Engineer: The target is toxin YoeB from the Patescibacteria group: MIVLPLSFRLEKYLVKRGLKTKHQKQVKLLSQNLRHPGLHVERLEPKSLGFYSFRLDRQFRVIFVYLPEENAIQIVDITDHYQK

The starting nanobody, numbered sequentially along its chain, is: QVQLVESGGGSVQAGGSLRLSCAASGTTSDIYALGWFRQAPGKEREGVAALFRASGYAYYADSVKGRFTVSLDNAKNTVYLQMNSLKPEDTALYYCAALVSKSLGILDPSAYDYWGQGTQVTVSA

Modelled complex:
């Protein structure tokens, strides 16, 4: 499974917050095993849109979609407001 | 506060193309998603296409997939809708909208916070 590259805007967001290395670690785990216990993958509402998240750290989650035709993952957002 | 101004509507024959533009101004740094919606007479407003600002990832209604393309020029704060292979069923008032409340309902009109005035698209047989 391939995780597609981040947009420039999301990459800058990670760098500004010191999260780039942690994001790279979690993406490697995601590409190998979506069910890795350290990822805490969740399906998001509304479920019809097919959004998922994985844990980046205690504060941040990464929102992604699965692209079945490409067997790939596209990251769409990185946020600290998800749980509220 | 965000202001949105649509342009580019008009009349075309079936099979034709149009490109809509929506210029955003005001507190645009808070925009989470930008979307295009449409409302035909006697029908409810429906989502057409939208994108997440951070990733550029785009979502499309099934009825327009492969024919319509949404894109964003971040430098100009302008979102576009390229409409190809237009059909009479695409006739509607088209609205641009901005989502600042972090909601994943990016094709749901009830989730959107700011709206433009609309631009008419008419497709004749």
């Amino acid at each position: 499974m391939i995780v597609l590259p981040l947009s420039f805007r999301l990459e800058k967001y990670l760098v500004k917050r010191g999260l780039k290395t942690k994001h790279q670690k979690q993406v490697k785990l995601l590409s190998q095993n979506l069910r890795h216990p350290g990822l805490h993958v969740e399906r998001l509402e509304p479920k019809s849109l097919g959004f998922y998240s994985f844990r980046l750290d205690r504060q941040f989650r990464v929102i992604f979609v699965y692209l079945p035709e490409e067997n790939a993952i596209q990251i769409v957002d990185i946020t600290d407001h998800y749980q509220k | 506060q965000v202001q949105l101004v649509e342009s580019g509507g008009g009349s075309v024959q079936a099979g034709g193309s149009l490109r809509l533009s929506c210029a955003a101004s005001g507190t645009t740094s808070d925009i989470y998603a930008l979307g295009w919606f449409r409302q035909a007479p006697g029908k409810e407003r429906e989502g057409v296409a939208a994108l997440f600002r951070a990733s550029g990832y785009a979502y499309y209604a099934d009825s327009v997939k492969g024919r319509f393309t949404v894109s964003l020029d971040n430098a100009k704060n302008t979102v576009y809708l390229q409409m190809n292979s237009l059909k009479p069923e695409d006739t509607a008032l088209y609205y641009c909208a901005a989502l600042v409340s972090k909601s994943l309902g990016i094709l749901d009109p009830s989730a959107y916070d700011y709206w433009g005035q609309g631009t008419q698209v008419t497709v004749s047989a």

Analyst: Every structure and binding effect here is computed, not measured.

Engineer: The first candidate is Tyr32Gln/Tyr57Ser/Leu104Ile, in the binder's CDR1, CDR2 and CDR3 respectively. How does it fare?

Analyst: The starting design, our template, has no reliable pose, so the old residues have no known partners. This candidate ranks worse. Having traded two aromatic rings for polar groups, it cannot be placed either.

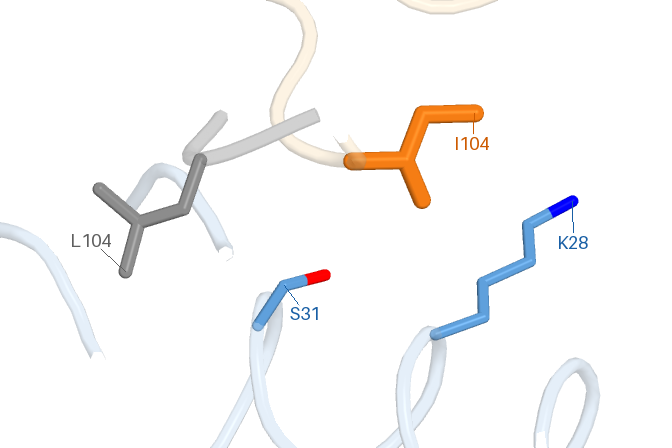
Leu104Ile near target Lys28 and Ser31, with the old binder overlaid on the new pose (old side chain gray, new orange, target blue). Each close-up shows one of several predicted models, with close polar atoms joined by dashes; a bond that most other predictions lack is treated as absent in the text.

Engineer: What about Ser55Thr in CDR2 with Lys102Asn/Leu104Phe in CDR3?

Analyst: They are predicted to be damaging. One charge fewer and one ring more still leave the docking uncertain.

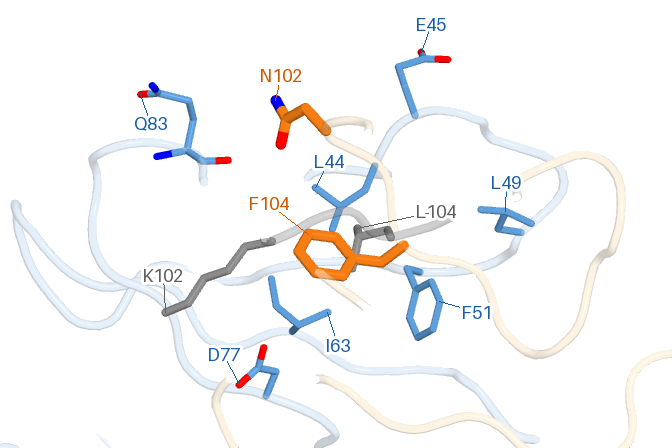
Leu104Phe and Lys102Asn with target residues including Leu44, Phe51 and Asp77.

Engineer: Next is Arg53Gly/Tyr57Asn/Leu104Asn, shrinking two CDR2 side chains and making position 104 polar.

Analyst: That ranks worse, with no trustworthy contacts to say why.

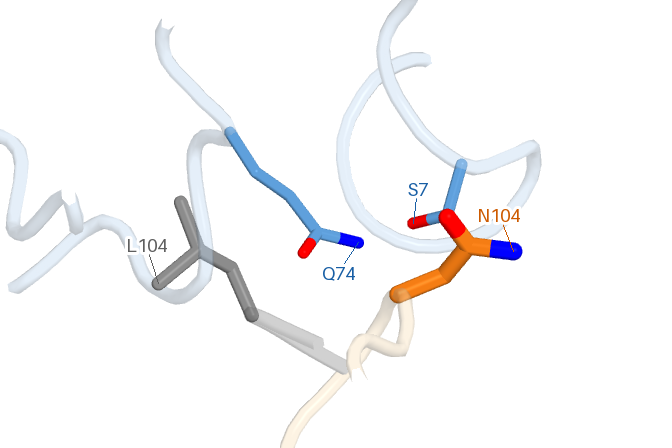
Leu104Asn near target Ser7 and Gln74, with the old binder overlaid on the new pose.

Engineer: And Ile106Val alone, trimming one carbon from CDR3?

Analyst: The swap is predicted to be damaging, and the binder remains unplaced.

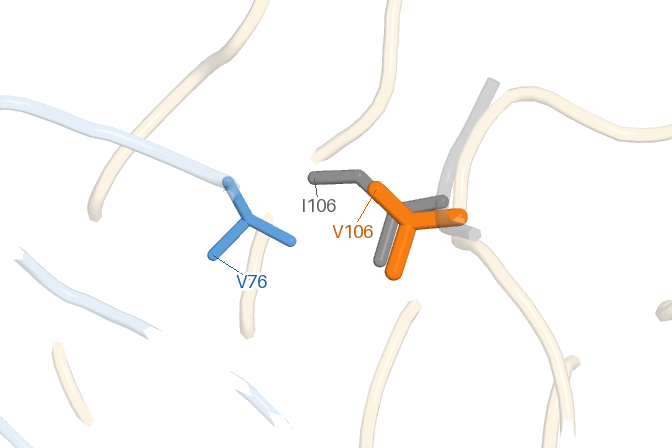
Ile106Val near target Val76, with the old binder overlaid on the new pose.

Engineer: How about Tyr32Trp/Lys102Tyr/Leu104Ile?

Analyst: It ranks below the template. The added aromatic surface yields no definite binding mode.

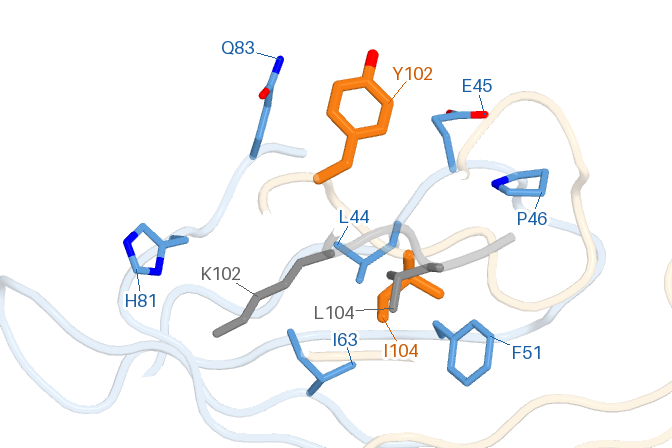
Leu104Ile and Lys102Tyr with target residues including Leu44, Phe51 and His81.

Engineer: Tyr32Asn/Phe52Ser/Tyr59Phe removes rings from CDR1 and CDR2, plus a CDR2 hydroxyl. What happens?

Analyst: The prediction is a damaging effect, again without a pose to interpret.

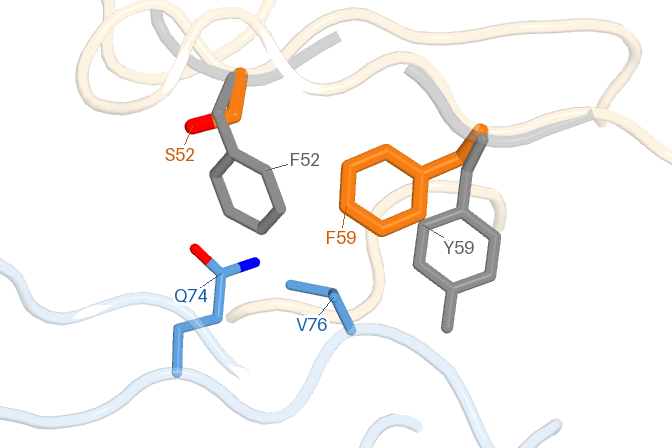
Tyr59Phe and Phe52Ser near target Gln74 and Val76, with the old binder overlaid on the new pose.

Engineer: Suppose three tyrosines become charged, with Tyr32Arg/Tyr57Glu/Tyr59Lys.

Analyst: That candidate ranks worse, and no dependable charge pairing emerges.

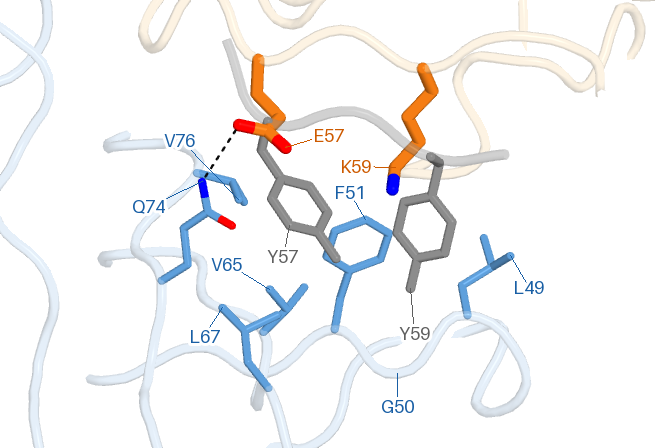
Tyr57Glu and Tyr59Lys with target residues including Leu49, Phe51 and Val76.

Engineer: And Tyr32Lys/Ser55Met/Leu104His, one swap per loop?

Analyst: Also predicted to be damaging. Its position is unresolved, and the starting design remains the template.

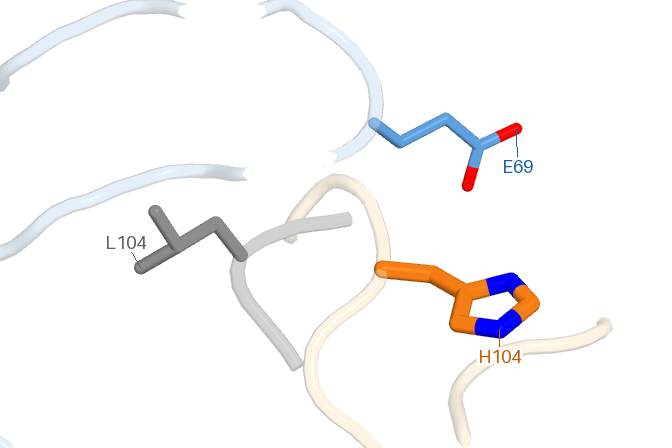
Leu104His near target Glu69, with the old binder overlaid on the new pose.

Engineer: Arg53Asp/Leu104Trp/Gly105Trp reverses a CDR2 charge and puts two large rings in CDR3. What follows?

Analyst: It ranks far better and becomes the template, now with a credible pose. Binder Asp53 forms a salt bridge and a backbone hydrogen bond with the target's helical Arg9. Trp104 lies against target Leu44 and Ile63 and hydrogen-bonds to the Gln83 backbone, while Trp105 covers the target loop at Glu45 and Pro46.

The old arginine may have repelled Arg9, and a tryptophan offers a broad packing face where glycine has no side chain. Since the swaps arrive together, none earns the credit alone.

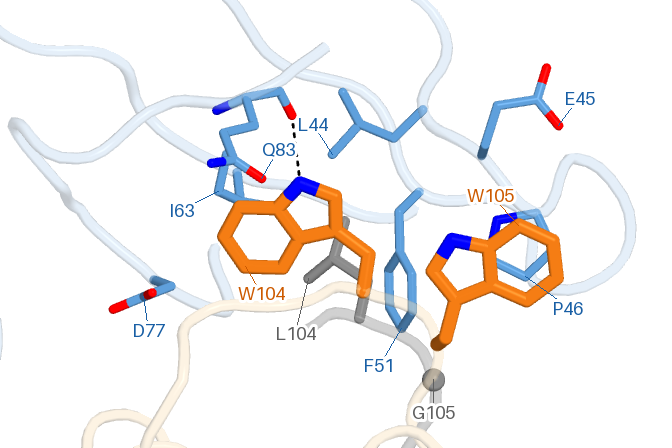
Leu104Trp and Gly105Trp with target residues including Leu44, Glu45, Pro46 and Ile63.

Engineer: In CDR2, binder Ala54 touches target Leu10 and makes a backbone hydrogen bond with Ser7. What does Ala54Phe do?

Analyst: It is predicted to destabilize the complex. The ring keeps both contacts and also reaches target Arg9 and Tyr13, so the contacts don't explain the loss. Perhaps the space beside this helix suits only a small residue.

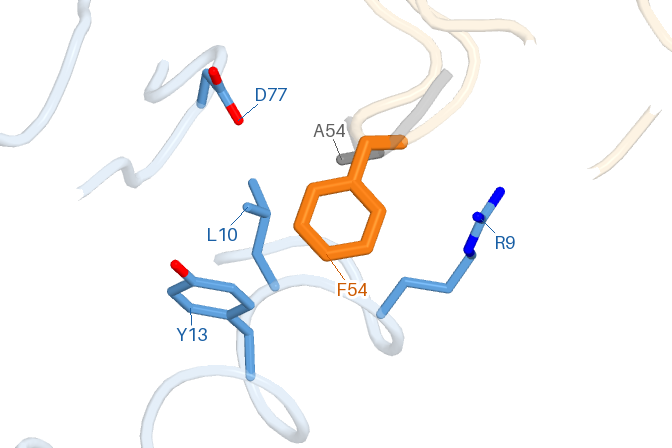
Ala54Phe with target Arg9, Leu10, Tyr13 and Asp77.

Engineer: Now Tyr57Leu/Tyr59Asp/Ile106Lys. Binder Tyr57 rests on target Phe51, Val65, Gln74 and Val76, Tyr59 on Leu49, and Ile106 on Phe51.

Analyst: These are predicted to destabilize the complex severely, and the pose becomes unreliable. That target surface is mostly hydrophobic, so placing two charges against it while removing the ring at 57 probably costs both packing and favorable hydration.

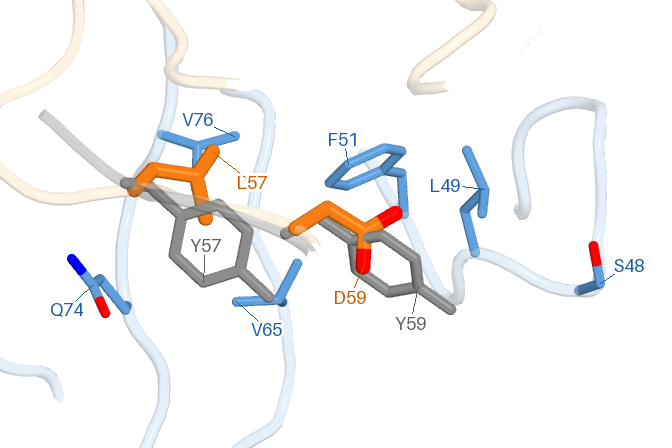
Tyr57Leu and Tyr59Asp near target Leu49, Phe51 and Val76, with the variant overlaid on the template's pose.

Engineer: Trp104Leu restores the original residue. The tryptophan contacts target Leu44, Ile63 and the Gln83 backbone. What is the effect?

Analyst: The swap is predicted to stabilize the complex, and it carries forward. Leucine keeps Leu44 and Ile63 and adds target Phe51, though the Gln83 hydrogen bond goes, as does a salt bridge from binder Lys102 to target Asp77. A compact branched chain likely fits this hydrophobic cluster better. The earlier jump evidently did not require Trp104.

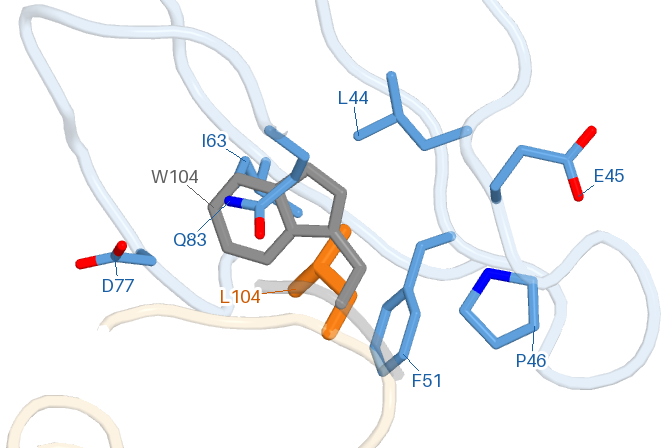
Trp104Leu with target residues including Leu44, Phe51, Ile63 and Gln83.

Engineer: Consider Tyr57Ser/Tyr59Lys/Ile106Ser. In this template, Tyr57 touches target Val65, Gln74 and Val76, Tyr59 touches Leu49, and Ile106 touches Phe51.

Analyst: It ranks far worse, with no settled pose. Two serines and a lysine presumably cover this greasy patch poorly, though their separate effects are unknown.

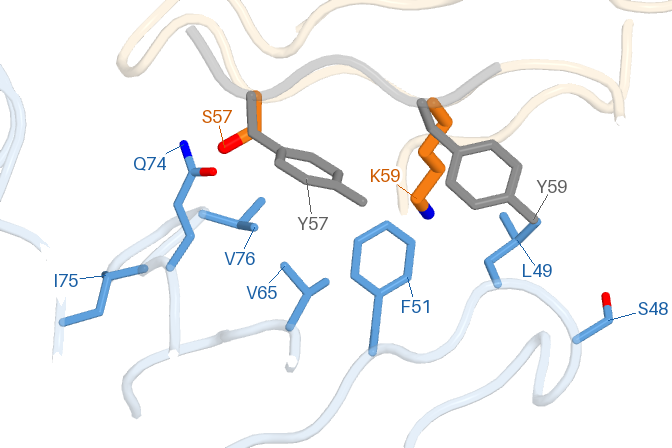
Tyr57Ser and Tyr59Lys near target Leu49, Val65 and Val76, with the variant overlaid on the template's pose.

Engineer: What of Tyr32Asn/Ser55Phe/Tyr57Trp? Binder Tyr32 leans on and hydrogen-bonds to target Asp77, Ser55 sits against Val76 and hydrogen-bonds to its backbone, and Tyr57 covers Val65, Gln74 and Val76.

Analyst: The set is predicted to be highly damaging, and the binder loses its clear placement. Phenylalanine lacks serine's hydroxyl, two larger rings may crowd the target strand, and asparagine may fall short of Asp77.

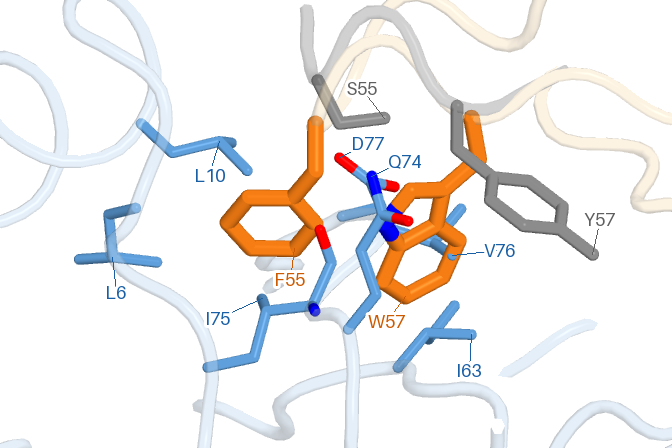
Tyr57Trp and Ser55Phe near target Leu10, Gln74 and Val76, with the variant overlaid on the template's pose.

Engineer: Tyr32Arg/Ser55Tyr/Ser103Gly alters the same partners of Asp77 and Val76, plus a CDR3 serine that only grazes target Gln83. Where does it land?

Analyst: It ranks far worse and has no convincing pose. Bulk at 55 is again a suspect, but the other swaps could be responsible.

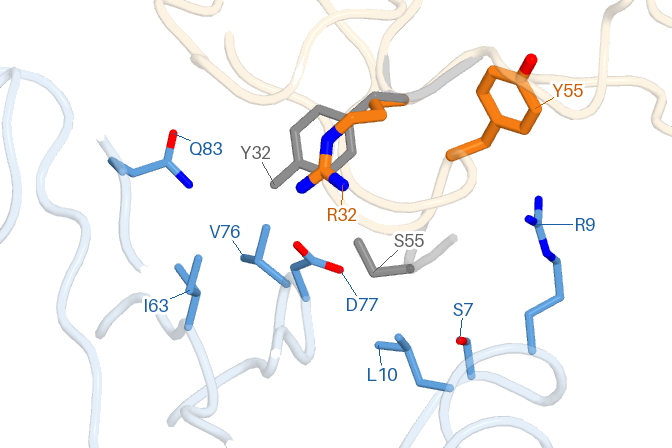
Ser55Tyr and Tyr32Arg near target Arg9, Val76 and Asp77, with the variant overlaid on the template's pose.

Engineer: Then take Tyr32Arg alone, replacing the ring and hydroxyl that meet target Asp77.

Analyst: By itself it is predicted to destabilize the complex greatly. Arg32 does form a salt bridge with Asp77. Binder Lys102 gains another with target Asp80, and Tyr59 gains contact with Phe51 and a hydrogen bond to the Leu49 backbone, while Ile106 leaves Phe51. The contacts don't account for so large a drop, but a rigid ring may seat the binder better than a flexible charged chain.

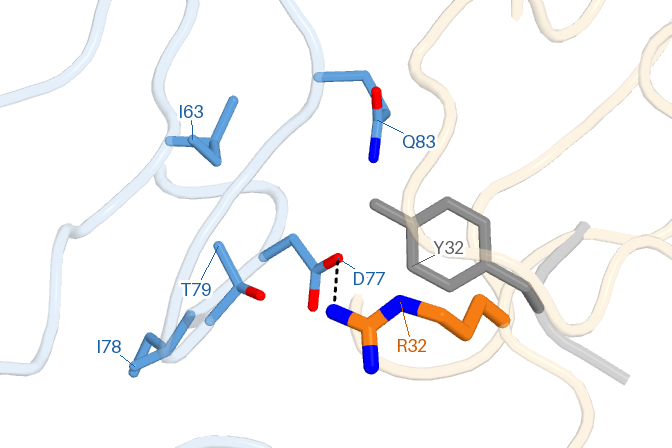
Tyr32Arg with target residues including Asp77, Ile78 and Thr79.

Engineer: And Tyr32Arg/Trp105Tyr/Ile106Val? The old residues meet target Asp77, the Glu45 and Pro46 pair, and Phe51, respectively.

Analyst: This ranks worse than the template. Arg32 pairs with Asp77, Tyr105 still covers Glu45 and Pro46, Val106 only brushes Leu49, and binder Asn74 gains a hydrogen bond to target Arg9. Given its effect alone, Arg32 is the likeliest cause, so this says little against the other swaps.

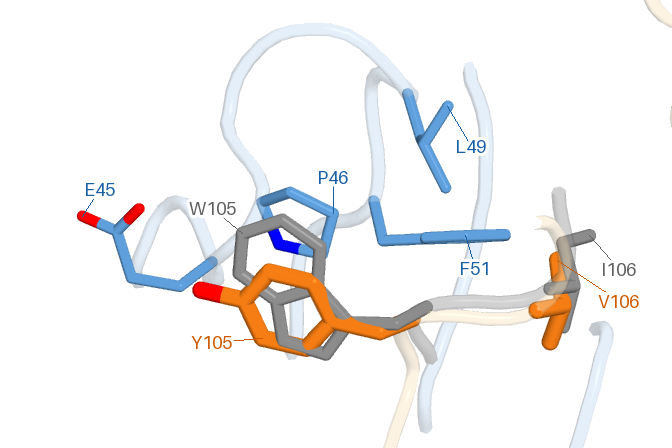
Trp105Tyr and Ile106Val with target Glu45, Pro46, Leu49 and Phe51.

Engineer: Next is Asp53Val/Tyr59His/Ile106Val. Binder Asp53 has its salt bridge with target Arg9, Tyr59 rests on Leu49, and Ile106 on Phe51.

Analyst: The combination is predicted to be advantageous and becomes the template. His59 keeps a ring against Leu49, while Val53 and Val106 make only glancing contact with Arg9 and Leu49, respectively. Nothing in those contacts explains the gain, and no swap is isolated here. The Arg9 salt bridge does appear dispensable.

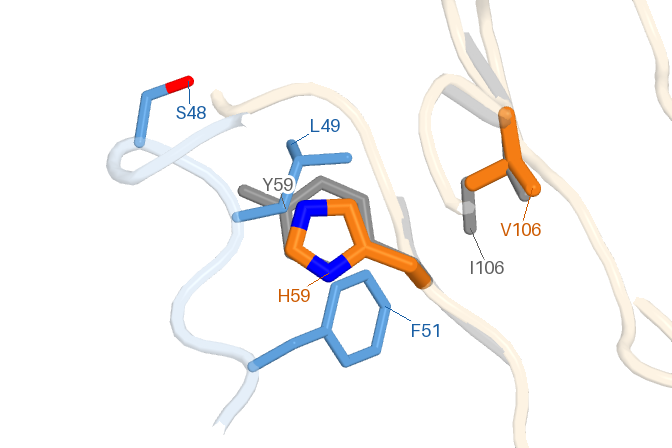
Tyr59His and Ile106Val with target Ser48, Leu49 and Phe51.

Engineer: What about Ser29Glu, at a CDR1 position with no persistent target contact?

Analyst: It is predicted to be tolerated, ranking about level, so the template stays. The glutamate finds no lasting partner either, which probably explains the indifference.

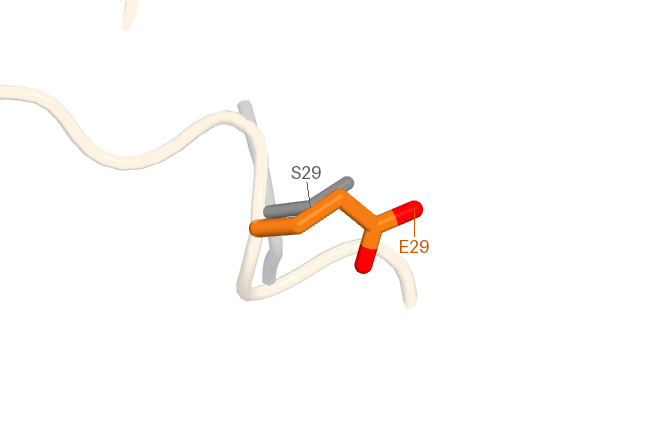
Ser29Glu, with no target residue close enough to draw.

Engineer: Which design comes out best overall?

Analyst: The one carrying Arg53Val/Tyr59His/Gly105Trp/Ile106Val relative to the start. It ranks far better than the starting design and has a confidently predicted interface: QVQLVESGGGSVQAGGSLRLSCAASGTTSDIYALGWFRQAPGKEREGVAALFVASGYAHYADSVKGRFTVSLDNAKNTVYLQMNSLKPEDTALYYCAALVSKSLWVLDPSAYDYWGQGTQVTVSA

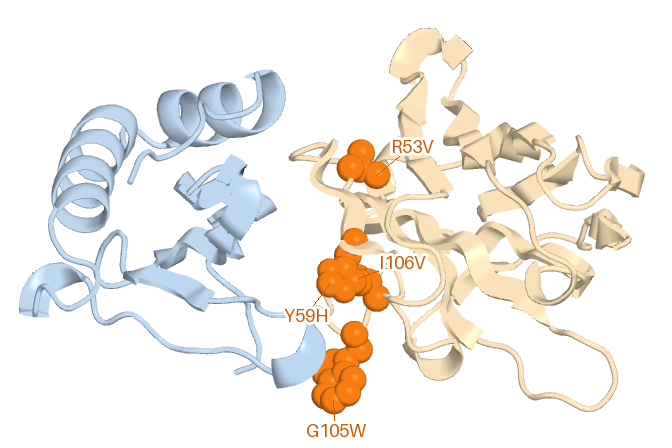
The final complex, with the target pale blue, the binder pale orange and side chains that differ from the start as orange spheres.

Engineer: So what does this target want from a binder?

Analyst: The predictions favor covering its hydrophobic surface with well-fitted side chains. In CDR3, that means leucine rather than tryptophan at 104, against target Leu44, Phe51 and Ile63, and a broad ring such as Trp105 over Glu45 and Pro46. In CDR2, it means rings: Phe52 on target Phe51 and Val76, Tyr57 across Phe51, Val65, Gln74 and Val76, and His59 on Leu49.

Hydrogen bonds complete the modelled interface: binder Tyr32 to target Asp77, Ser55 to the Val76 backbone, Lys102 to Thr79, and a backbone bond between Ala54 and Ser7. Small residues look preferable at 54 and 55, and valine serves at 53 and 106.

The predictions disfavor arginine at 32, phenylalanine at 54, and combinations that put charged or small polar residues at 57, 59 and 106. Extra salt bridges are a poor guide here, since candidates rank better after losing one and worse after gaining one.